# Editing a minibinder against a putative bacterial ester cyclase

The target, a putative ester cyclase from bacteria, or possibly one domain of it: MSLTPESAMHAWFENLWNKGDETTIDTMLHVDGVVHGLPTPDGQPIRGPEAFKPFYRKFRTAFPDMSIEIVHSVTQGDMTLAHCRVKGTHSGDGIGLAATGRPIEFWGFALGRFDNGQLVEGWNCFDFLEMYQQCGVGLNLPPG

The starting minibinder, 71 residues long: SLKITYDGILTVVNLALQRRGIYPRLVVRFDLDDKEVYDKFKKKLGDKFPQLDFYKEGDDYIIELDLAKKN

The predicted pose of the binder on its target:
Amino acid sequence: MSLTPESAMHAWFENLWNKGDETTIDTMLHVDGVVHGLPTPDGQPIRGPEAFKPFYRKFRTAFPDMSIEIVHSVTQGDMTLAHCRVKGTHSGDGIGLAATGRPIEFWGFALGRFDNGQLVEGWNCFDFLEMYQQCGVGLNLPPG
Amino acid sequence: SLKITYDGILTVVNLALQRRGIYPRLVVRFDLDDKEVYDKFKKKLGDKFPQLDFYKEGDDYIIELDLAKKN
């Protein structure tokens, strides 16, 4: 019996990000799955489990204590929308910045479409620019 | 100074372009000790992103994306 879309979204964040279980990628990201809106150097969606693994490892290196709380969720049909709070400490290098030791806390939304408990398409709208600003990248209005 | 890699700059520039109209600008600042890195990045990024400005401000070297000017 497969997970419902809502329980699959919770299990995705809990197992992959909160518990750091990388095997979640092979079990819960569909082989043809597409994930939009994550911070990548090429600005393109991540396609498939093998491409997701390097992204995941970089984030785990940068924020080994990352935690993601689903504050609210809404499910319609095969889709779940999750309102999330992300916390962590920038203690490793993986996001293109040398570790700063700075805490991060930011918010976002993840919309997932699931098929038999596997993510077939995901759309992320998290405040990743705020994350980088908290780690020291300048996001400022121009001076004078 | 902030120790950002080329992949890091690519990531933040693409994030800012995807969020165009929400953030007024992205600024990455290099000091004099990082001029060689800045010059390499300027050459590589200038070809990919004509929207980026490269200039000196005091003793610092700046890569700037002004999202407000393009909207």

The site on the target included a loop from Pro39 to Gly43, another from Ile95 to Ala98, and a helical patch formed by Phe128, Leu129 and Tyr132. It also took in the target's tail, Gly136 to Gly144, where Gly138, Leu139 and Asn140 formed a short strand. Much of this surface offered nonpolar side chains or backbone groups available for hydrogen bonding.

All structures and binding outcomes here were predictions drawn from modelled interfaces, and none was measured. Each candidate was made by editing the running best binder and was then compared with it.

## The first helix and the strands

The first candidate carried L10V, shortening a leucine in the binder's first helix. Leu10 had no assignable contacts, because the starting design could not be placed reliably on the target. Predicted affinity was far higher, and the candidate became the running best. Val10 only grazed target Pro41, too little contact to explain so large a gain.

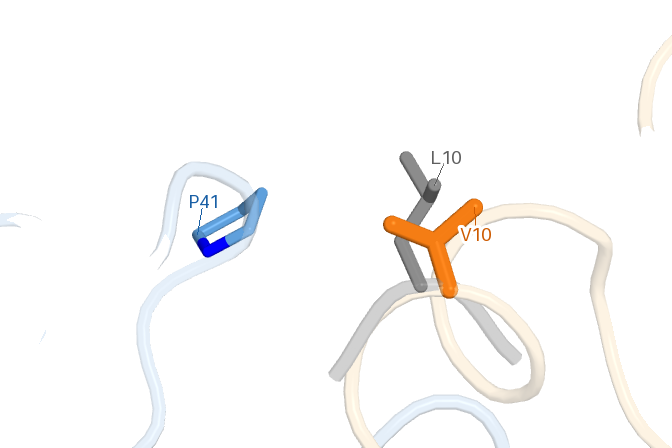
L10V beside target Pro41, with the old side chain in gray, the new one in orange and the target in blue. Each close-up shows one of several predicted models, with close polar atoms joined by dashes; the text counts only contacts that most of the models share.

Next came Y23L+R29G+F30G. In the binder, loop residue Tyr23 had brushed target Leu129, while on the first strand Arg29 had shared a backbone hydrogen bond with target Gly138 and Phe30 had rested on target Val137. The combination was predicted to impair binding and was dropped. None of the new residues held a steady contact, and binder Val27 lost its backbone bond to target Asn140. Binder Arg25 bonded there instead, and binder Arg19 gained a salt bridge to target Asp127. The flexible glycines may have loosened the strand, although no edit was tested alone.

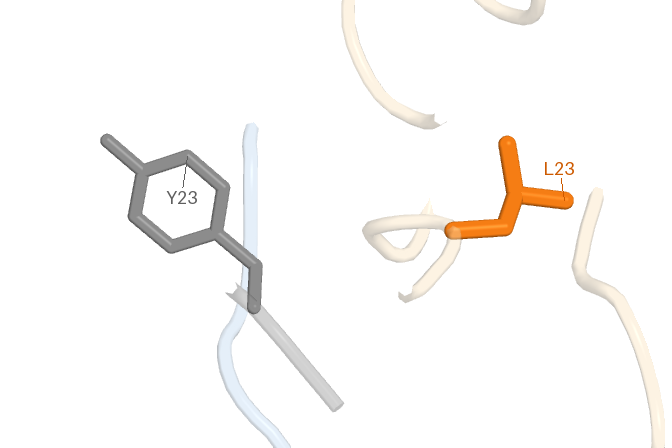
Y23L, with the old binder laid onto the new pose and no target residue near enough to draw.

Y55F removed the hydroxyl from a tyrosine on the binder's second strand that had no lasting contact with the target. The modelled interface improved, and the edit was kept. Phe55 made no steady contact either, but binder Val10 now settled against target Pro41. The benefit was presumably indirect, perhaps arising through the binder's own fold.

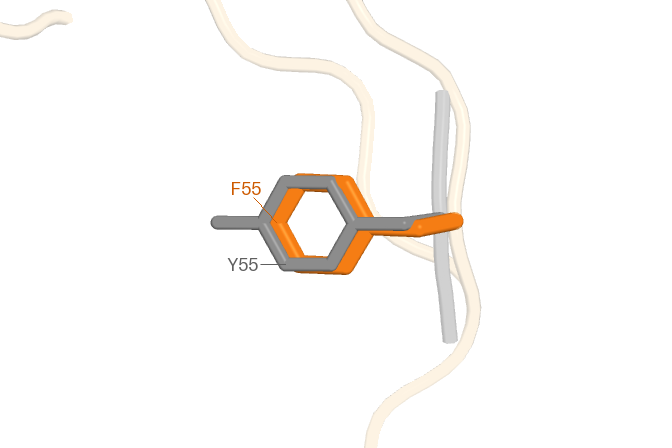
Y55F, with no target residue close enough to be shown.

A16L enlarged a first-helix alanine that had lightly touched target Leu129. Predicted affinity fell steeply, so Ala16 stayed. The candidate had no dependable bound position, which suggested that there was too little room for a leucine here.

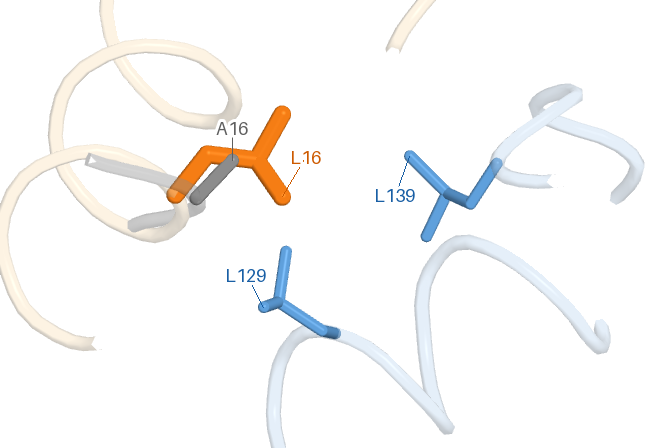
A16L with target Leu129 and Leu139.

On the binder's first strand, V28F put an aromatic ring in place of a valine that had lain against target Leu139. The modelled interface deteriorated badly, and the edit was discarded. Phe28 met target Val137 instead, and binder Tyr23 moved from target Leu141 to Leu129 and Leu139. The binder's helix also lost contacts with target Pro39 and Pro41, as though accommodating the ring had shifted the whole binder.

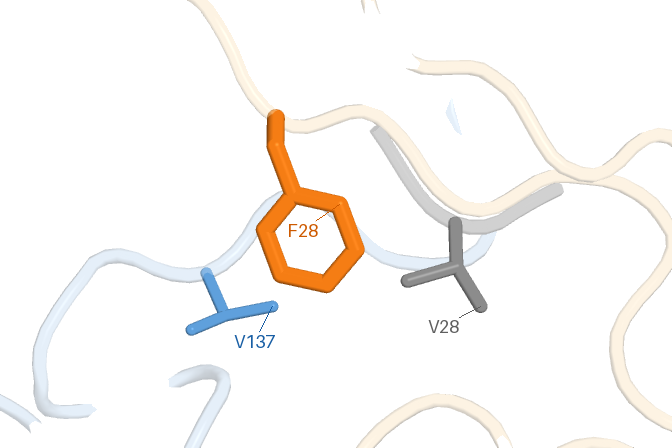
V28F with target Val137, the old binder laid onto the new pose.

## Around target Gly96 and Val137

Binder Thr5, in the loop before the first helix, had nestled against target Gly96 and hydrogen-bonded to its backbone through both backbone and side chain. The edit T5L was predicted to impair binding severely and was not kept. No reliable pose remained. Leucine is larger and lacks a hydroxyl, so crowding and the loss of a polar group could both have contributed.

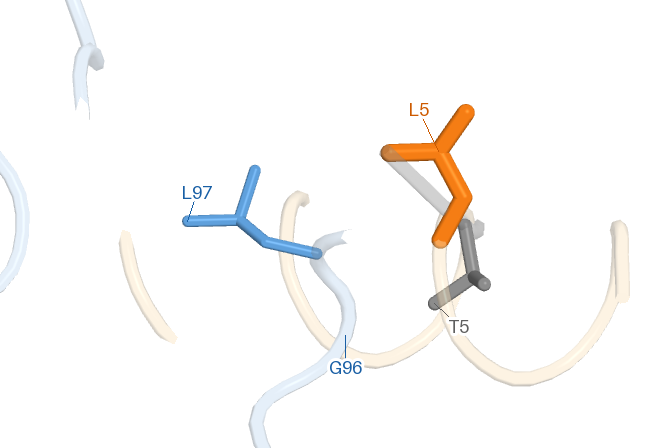
T5L with target Gly96 and Leu97, the variant laid onto the earlier design's pose.

F30Y added a hydroxyl to the binder ring that rested on target Val137. Predicted affinity was much lower, and Phe30 was retained. Tyr30 still reached Val137, while binder Val10 lost its packing against target Pro41. A hydroxyl may have been costly in nonpolar surroundings, but the contacts did not account for the size of the drop.

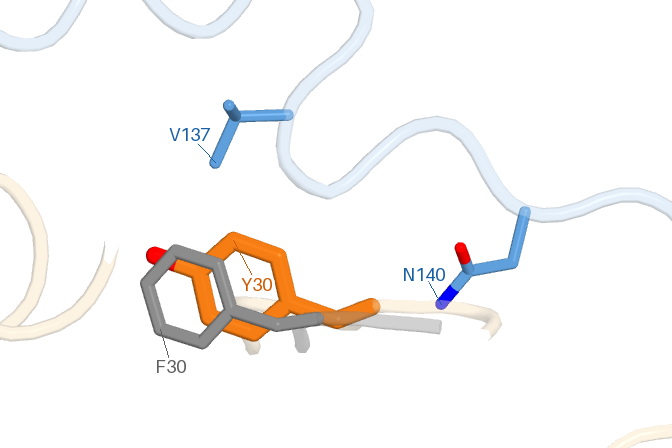
F30Y with target Val137 and Asn140.

G8A gave a methyl group to a first-helix glycine that had only skimmed target Ile95 and Gly96. This was predicted to improve binding, and it joined the running best. Ala8 sat against target Gly96, and binder Asp7 and Thr11 gained contacts with target Pro41 and Thr40, respectively. Alanine favors a helix more than glycine does, so it probably steadied this segment while filling a small gap.

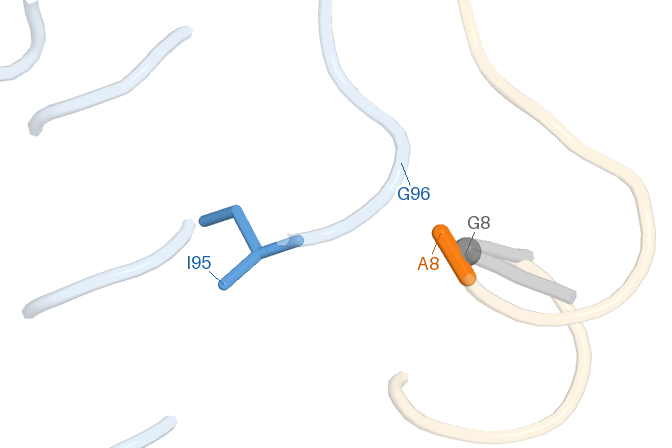
G8A with target Ile95 and Gly96.

## The helix face and the loop leading into it

V10L+R19Q+G21K altered the binder's first helix. Val10 had leaned on target Pro41, Arg19 had grazed target Phe126 and Leu129, and Gly21 had lacked a steady partner. The modelled interface improved, and all three edits were carried forward. Leu10 kept the Pro41 contact, Gln19 brushed Leu129, and Lys21 found no lasting partner. Binder Asn14 and Gln18 newly engaged target Gly43, the latter by a hydrogen bond to its backbone. Replacing a glycine may again have firmed the helix, but no single edit could be credited. The return of Leu10 showed that valine was not essential in this setting.

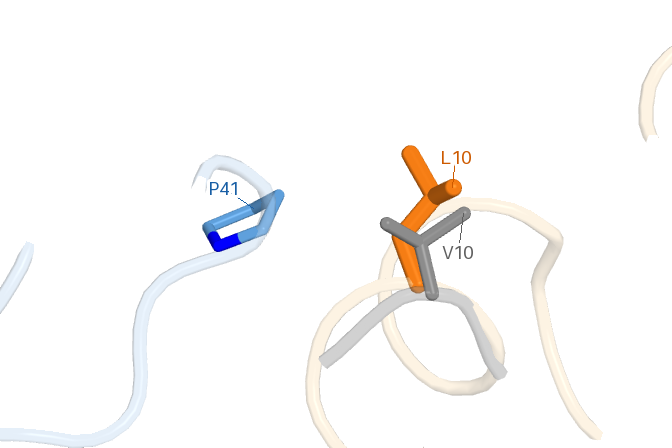
V10L with target Pro41.

Binder Leu15 had reached from the helix into a cluster of target residues: Pro39, Phe128, Leu129 and Tyr132. With L15D, predicted affinity dropped sharply, and the running best stood. Of that cluster, Asp15 retained only Leu129, and contacts elsewhere with target Leu97 and Leu141 were lost. A short, charged side chain was probably a poor match for this hydrophobic patch, since burying a carboxylate means stripping away its water.

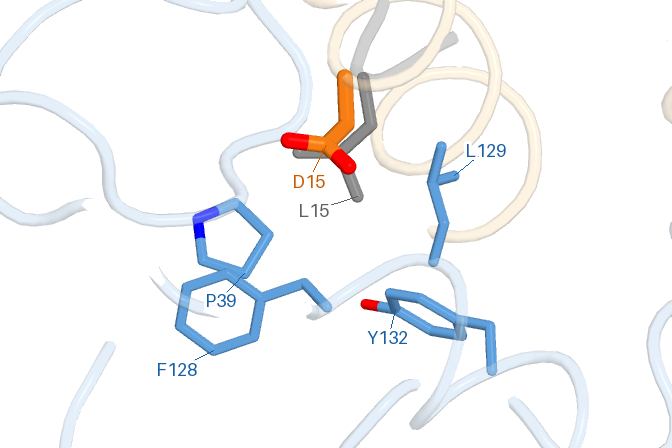
L15D with target Pro39, Phe128, Leu129 and Tyr132.

I4F+D7H+L15I changed the same leucine together with binder Ile4, which had touched target Leu97, and binder Asp7, which had touched target Pro41. The modelled interface deteriorated greatly, and the set was rejected. Phe4 and His7 kept those partners, but Ile15 no longer reached target Phe128. Binder Leu2 also left target Leu97, while new contacts formed along the target's tail. Isoleucine branches close to the backbone and may have fitted the patch less well, though the other edits could have been responsible.

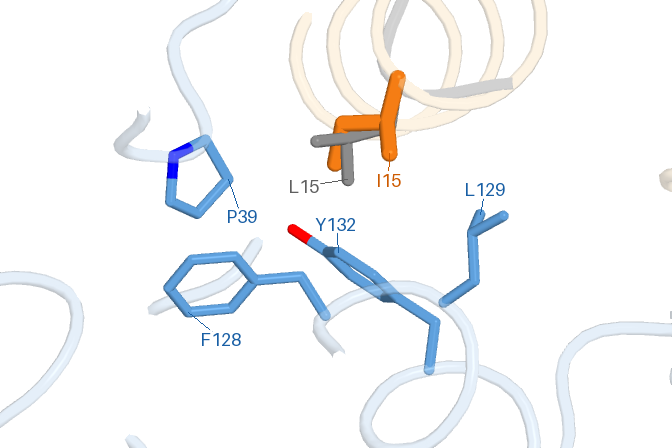
L15I with target Pro39, Phe128, Leu129 and Tyr132.

Q18R replaced a helix glutamine that had hydrogen-bonded to the backbone of target Gly43. Predicted affinity was essentially unchanged, and the running best kept Gln18. Arg18 preserved the bond and also lay against Gly43. Either side chain can donate a hydrogen bond to a carbonyl, which may be why the exchange mattered so little.

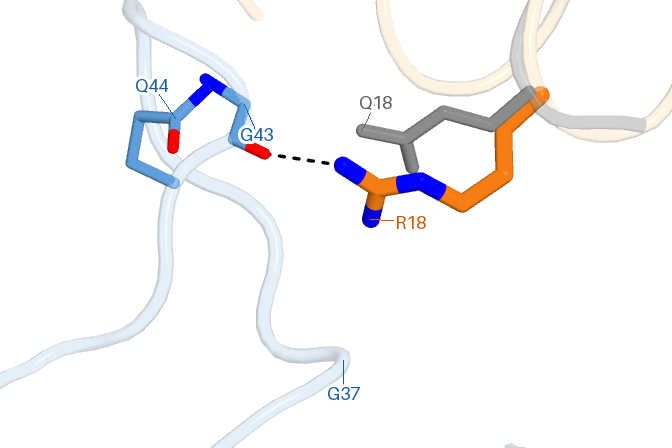
Q18R with target Gly37, Gly43 and Gln44.

A16D introduced a charge at the binder alanine that had just reached target Leu129. It was predicted to impair binding heavily and was set aside. As with leucine at this position, the binder could not be placed with confidence. That a nonpolar and a charged replacement fared alike pointed to small size as the likely requirement.

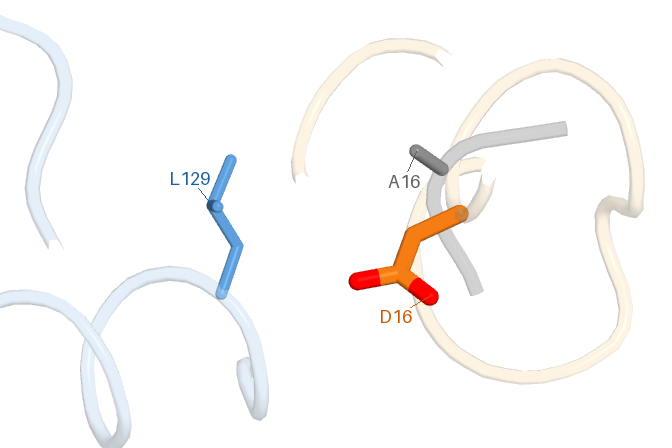
A16D with target Leu129.

I4T put a smaller, polar residue where binder Ile4 had rested on target Leu97. Predicted affinity was far lower, so Ile4 remained. Thr4 lay against target Gly96 instead, binder Leu2 lost Leu97, and binder Lys3 lost its backbone bond to target Ala98. Farther away, binder Tyr23 parted from target Leu141. Hydrophobic contact at position 4 seemed to help hold the binder's opening segment in register.

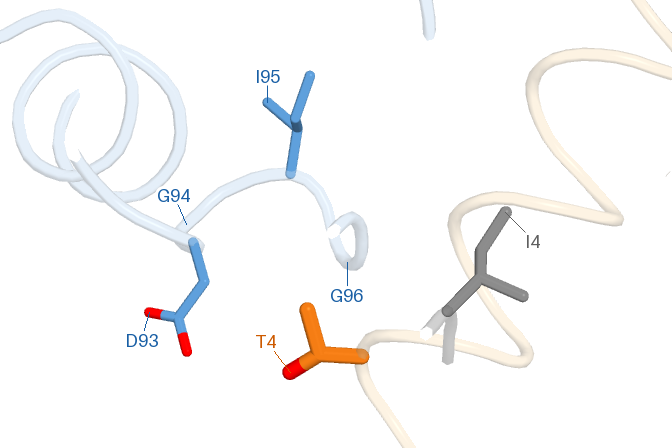
I4T with target Asp93, Gly94, Ile95 and Gly96, the old binder laid onto the new pose.

## Along the target's tail and the neighboring patch

R25F+V27Y+V28Q spanned the binder's first strand and the loop before it. Arg25 had contacted target Gly144, Val27 had touched target Pro142 and paired its backbone with target Asn140, and Val28 had met target Leu139. The modelled interface deteriorated drastically, and none of the edits was kept. No trustworthy pose emerged. Valines suit strands, so losing them may have undermined the pairing, but the effects of the edits could not be separated.

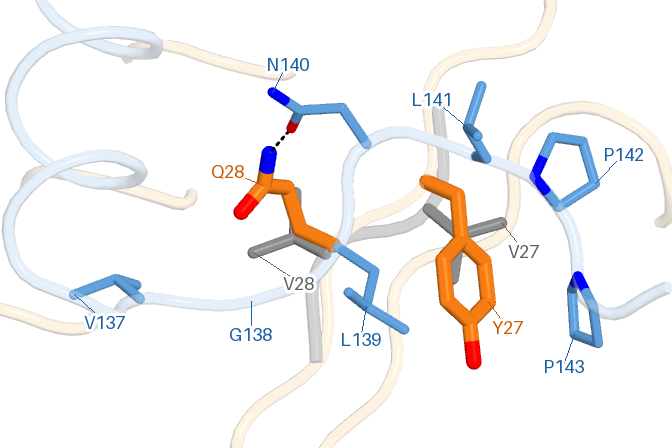
V27Y+V28Q with the target stretch from Val137 to Pro143.

L26Y enlarged the binder loop residue that had sat against target Leu141. The candidate had much lower predicted affinity and was dropped. Tyr26 spread across target Leu139, Asn140 and Leu141, and binder Tyr23 traded Leu141 for a hydrogen bond to target Asp127. Meanwhile, binder Thr11 lost target Tyr132 and binder Leu15 lost target Pro39. The ring apparently gained local contact at the expense of the helix's seating.

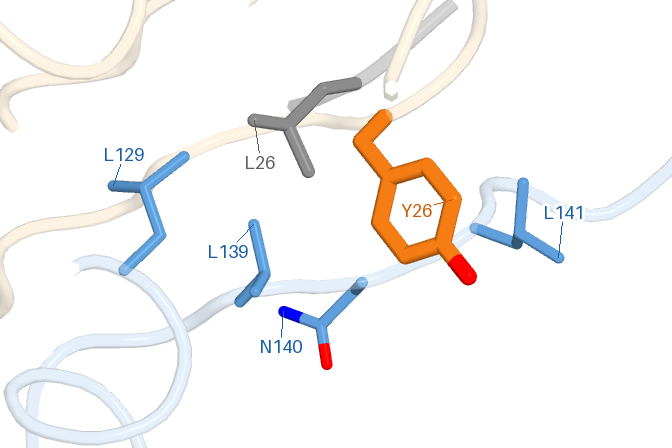
L26Y with target Leu129, Leu139, Asn140 and Leu141.

L26P replaced that same partner of target Leu141 with proline. This too was predicted to impair binding greatly, leaving Leu26 in place. Pro26 merely brushed target Asn140, although binder Ala16 now pressed against target Leu129. Proline probably lacked the reach and restricted the backbone. Together with the tyrosine result, this suggested a need for something close to leucine's shape.

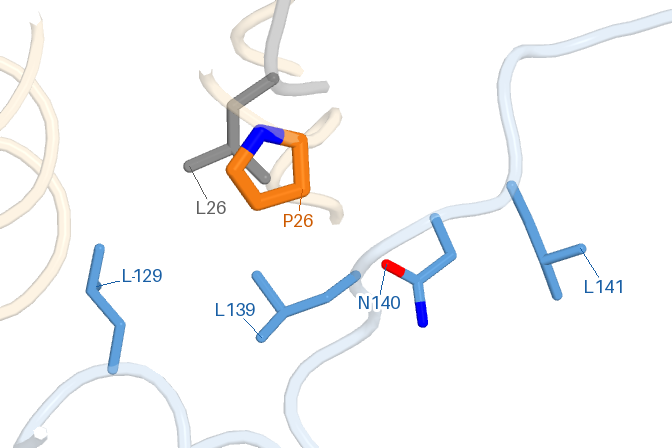
L26P with target Leu129, Leu139, Asn140 and Leu141.

N14R+L15M+Y23T involved the binder's helix and the following loop. Asn14 had bonded to the backbone of target Pro41 and touched target Gly43, Leu15 had occupied the hydrophobic patch, and Tyr23 had leaned on target Leu141. Predicted affinity fell a long way, and the running best was unchanged. Arg14 kept the hydrogen bond but lay against target Asp42, and Met15 retained all of leucine's partners. Thr23 had no steady contact, and binder Gln18 lost its bond to Gly43. Those losses were plausible causes, though no edit was isolated.

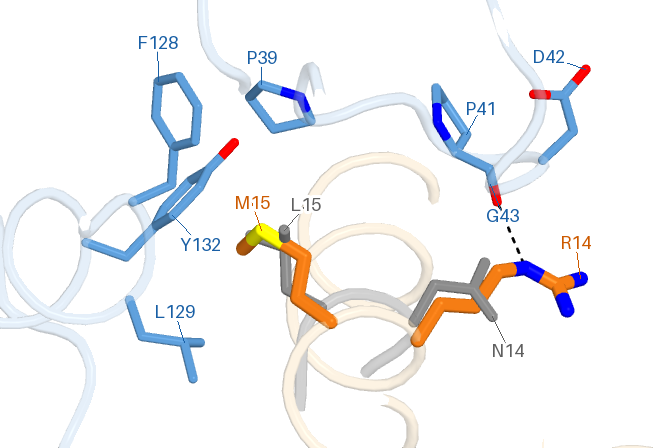
N14R+L15M with target Pro39, Pro41, Asp42, Gly43, Phe128, Leu129 and Tyr132.

## The interface as a whole

The best design overall came from the V10L+R19Q+G21K candidate. Because position 10 had reverted, it differed from the start by G8A+R19Q+G21K+Y55F. Its interface was confidently modelled, and its predicted affinity was far higher than that of the starting design.

Its sequence: SLKITYDAILTVVNLALQQRKIYPRLVVRFDLDDKEVYDKFKKKLGDKFPQLDFFKEGDDYIIELDLAKKN

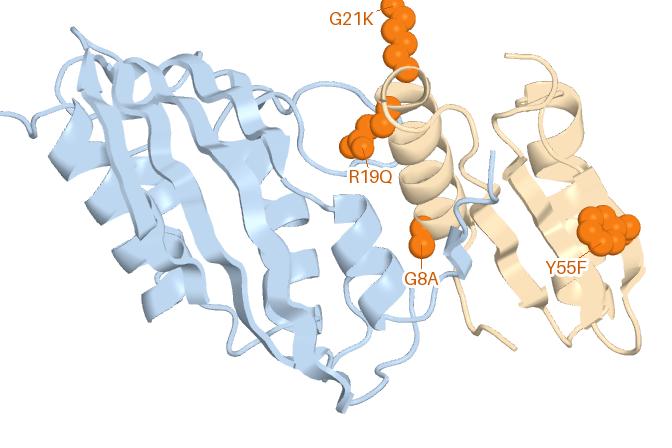
The whole final complex, with the target in pale blue, the binder in pale orange and the side chains that differ from the start as orange spheres.

The predictions favored a binder helix seated against the target's Pro39 loop and hydrophobic patch. On that helix they preferred leucine at 15, with Thr11 and Val12 also meeting target Tyr132, and small alanines at 8 and 16. Valine or leucine at 10 could cover target Pro41, while hydrogen-bond donors at 14 and 18 reached the backbone of target Pro41 and Gly43.

Before the helix, they favored hydrophobic Ile4 against target Leu97 and compact Thr5 against target Gly96, with backbone bonds from binder positions 3 and 5. After it, they favored a strand pairing through binder Val27 and Arg29 with target Asn140 and Gly138. Binder side chains flanked that pairing: Tyr23 and Leu26 on target Leu141, Val28 on target Leu139, and Phe30 on target Val137.

In the binder, the predictions argued against aspartate at 15, larger residues at 5 and 16, aromatic rings at 26 and 28, proline at 26, and hydroxyls at 4 and 30. Less directly, they also disfavored glycines in the pairing strand. The modelled gains came from modest edits that left these anchors intact, whereas extra contact in one place often came with lost contact in another.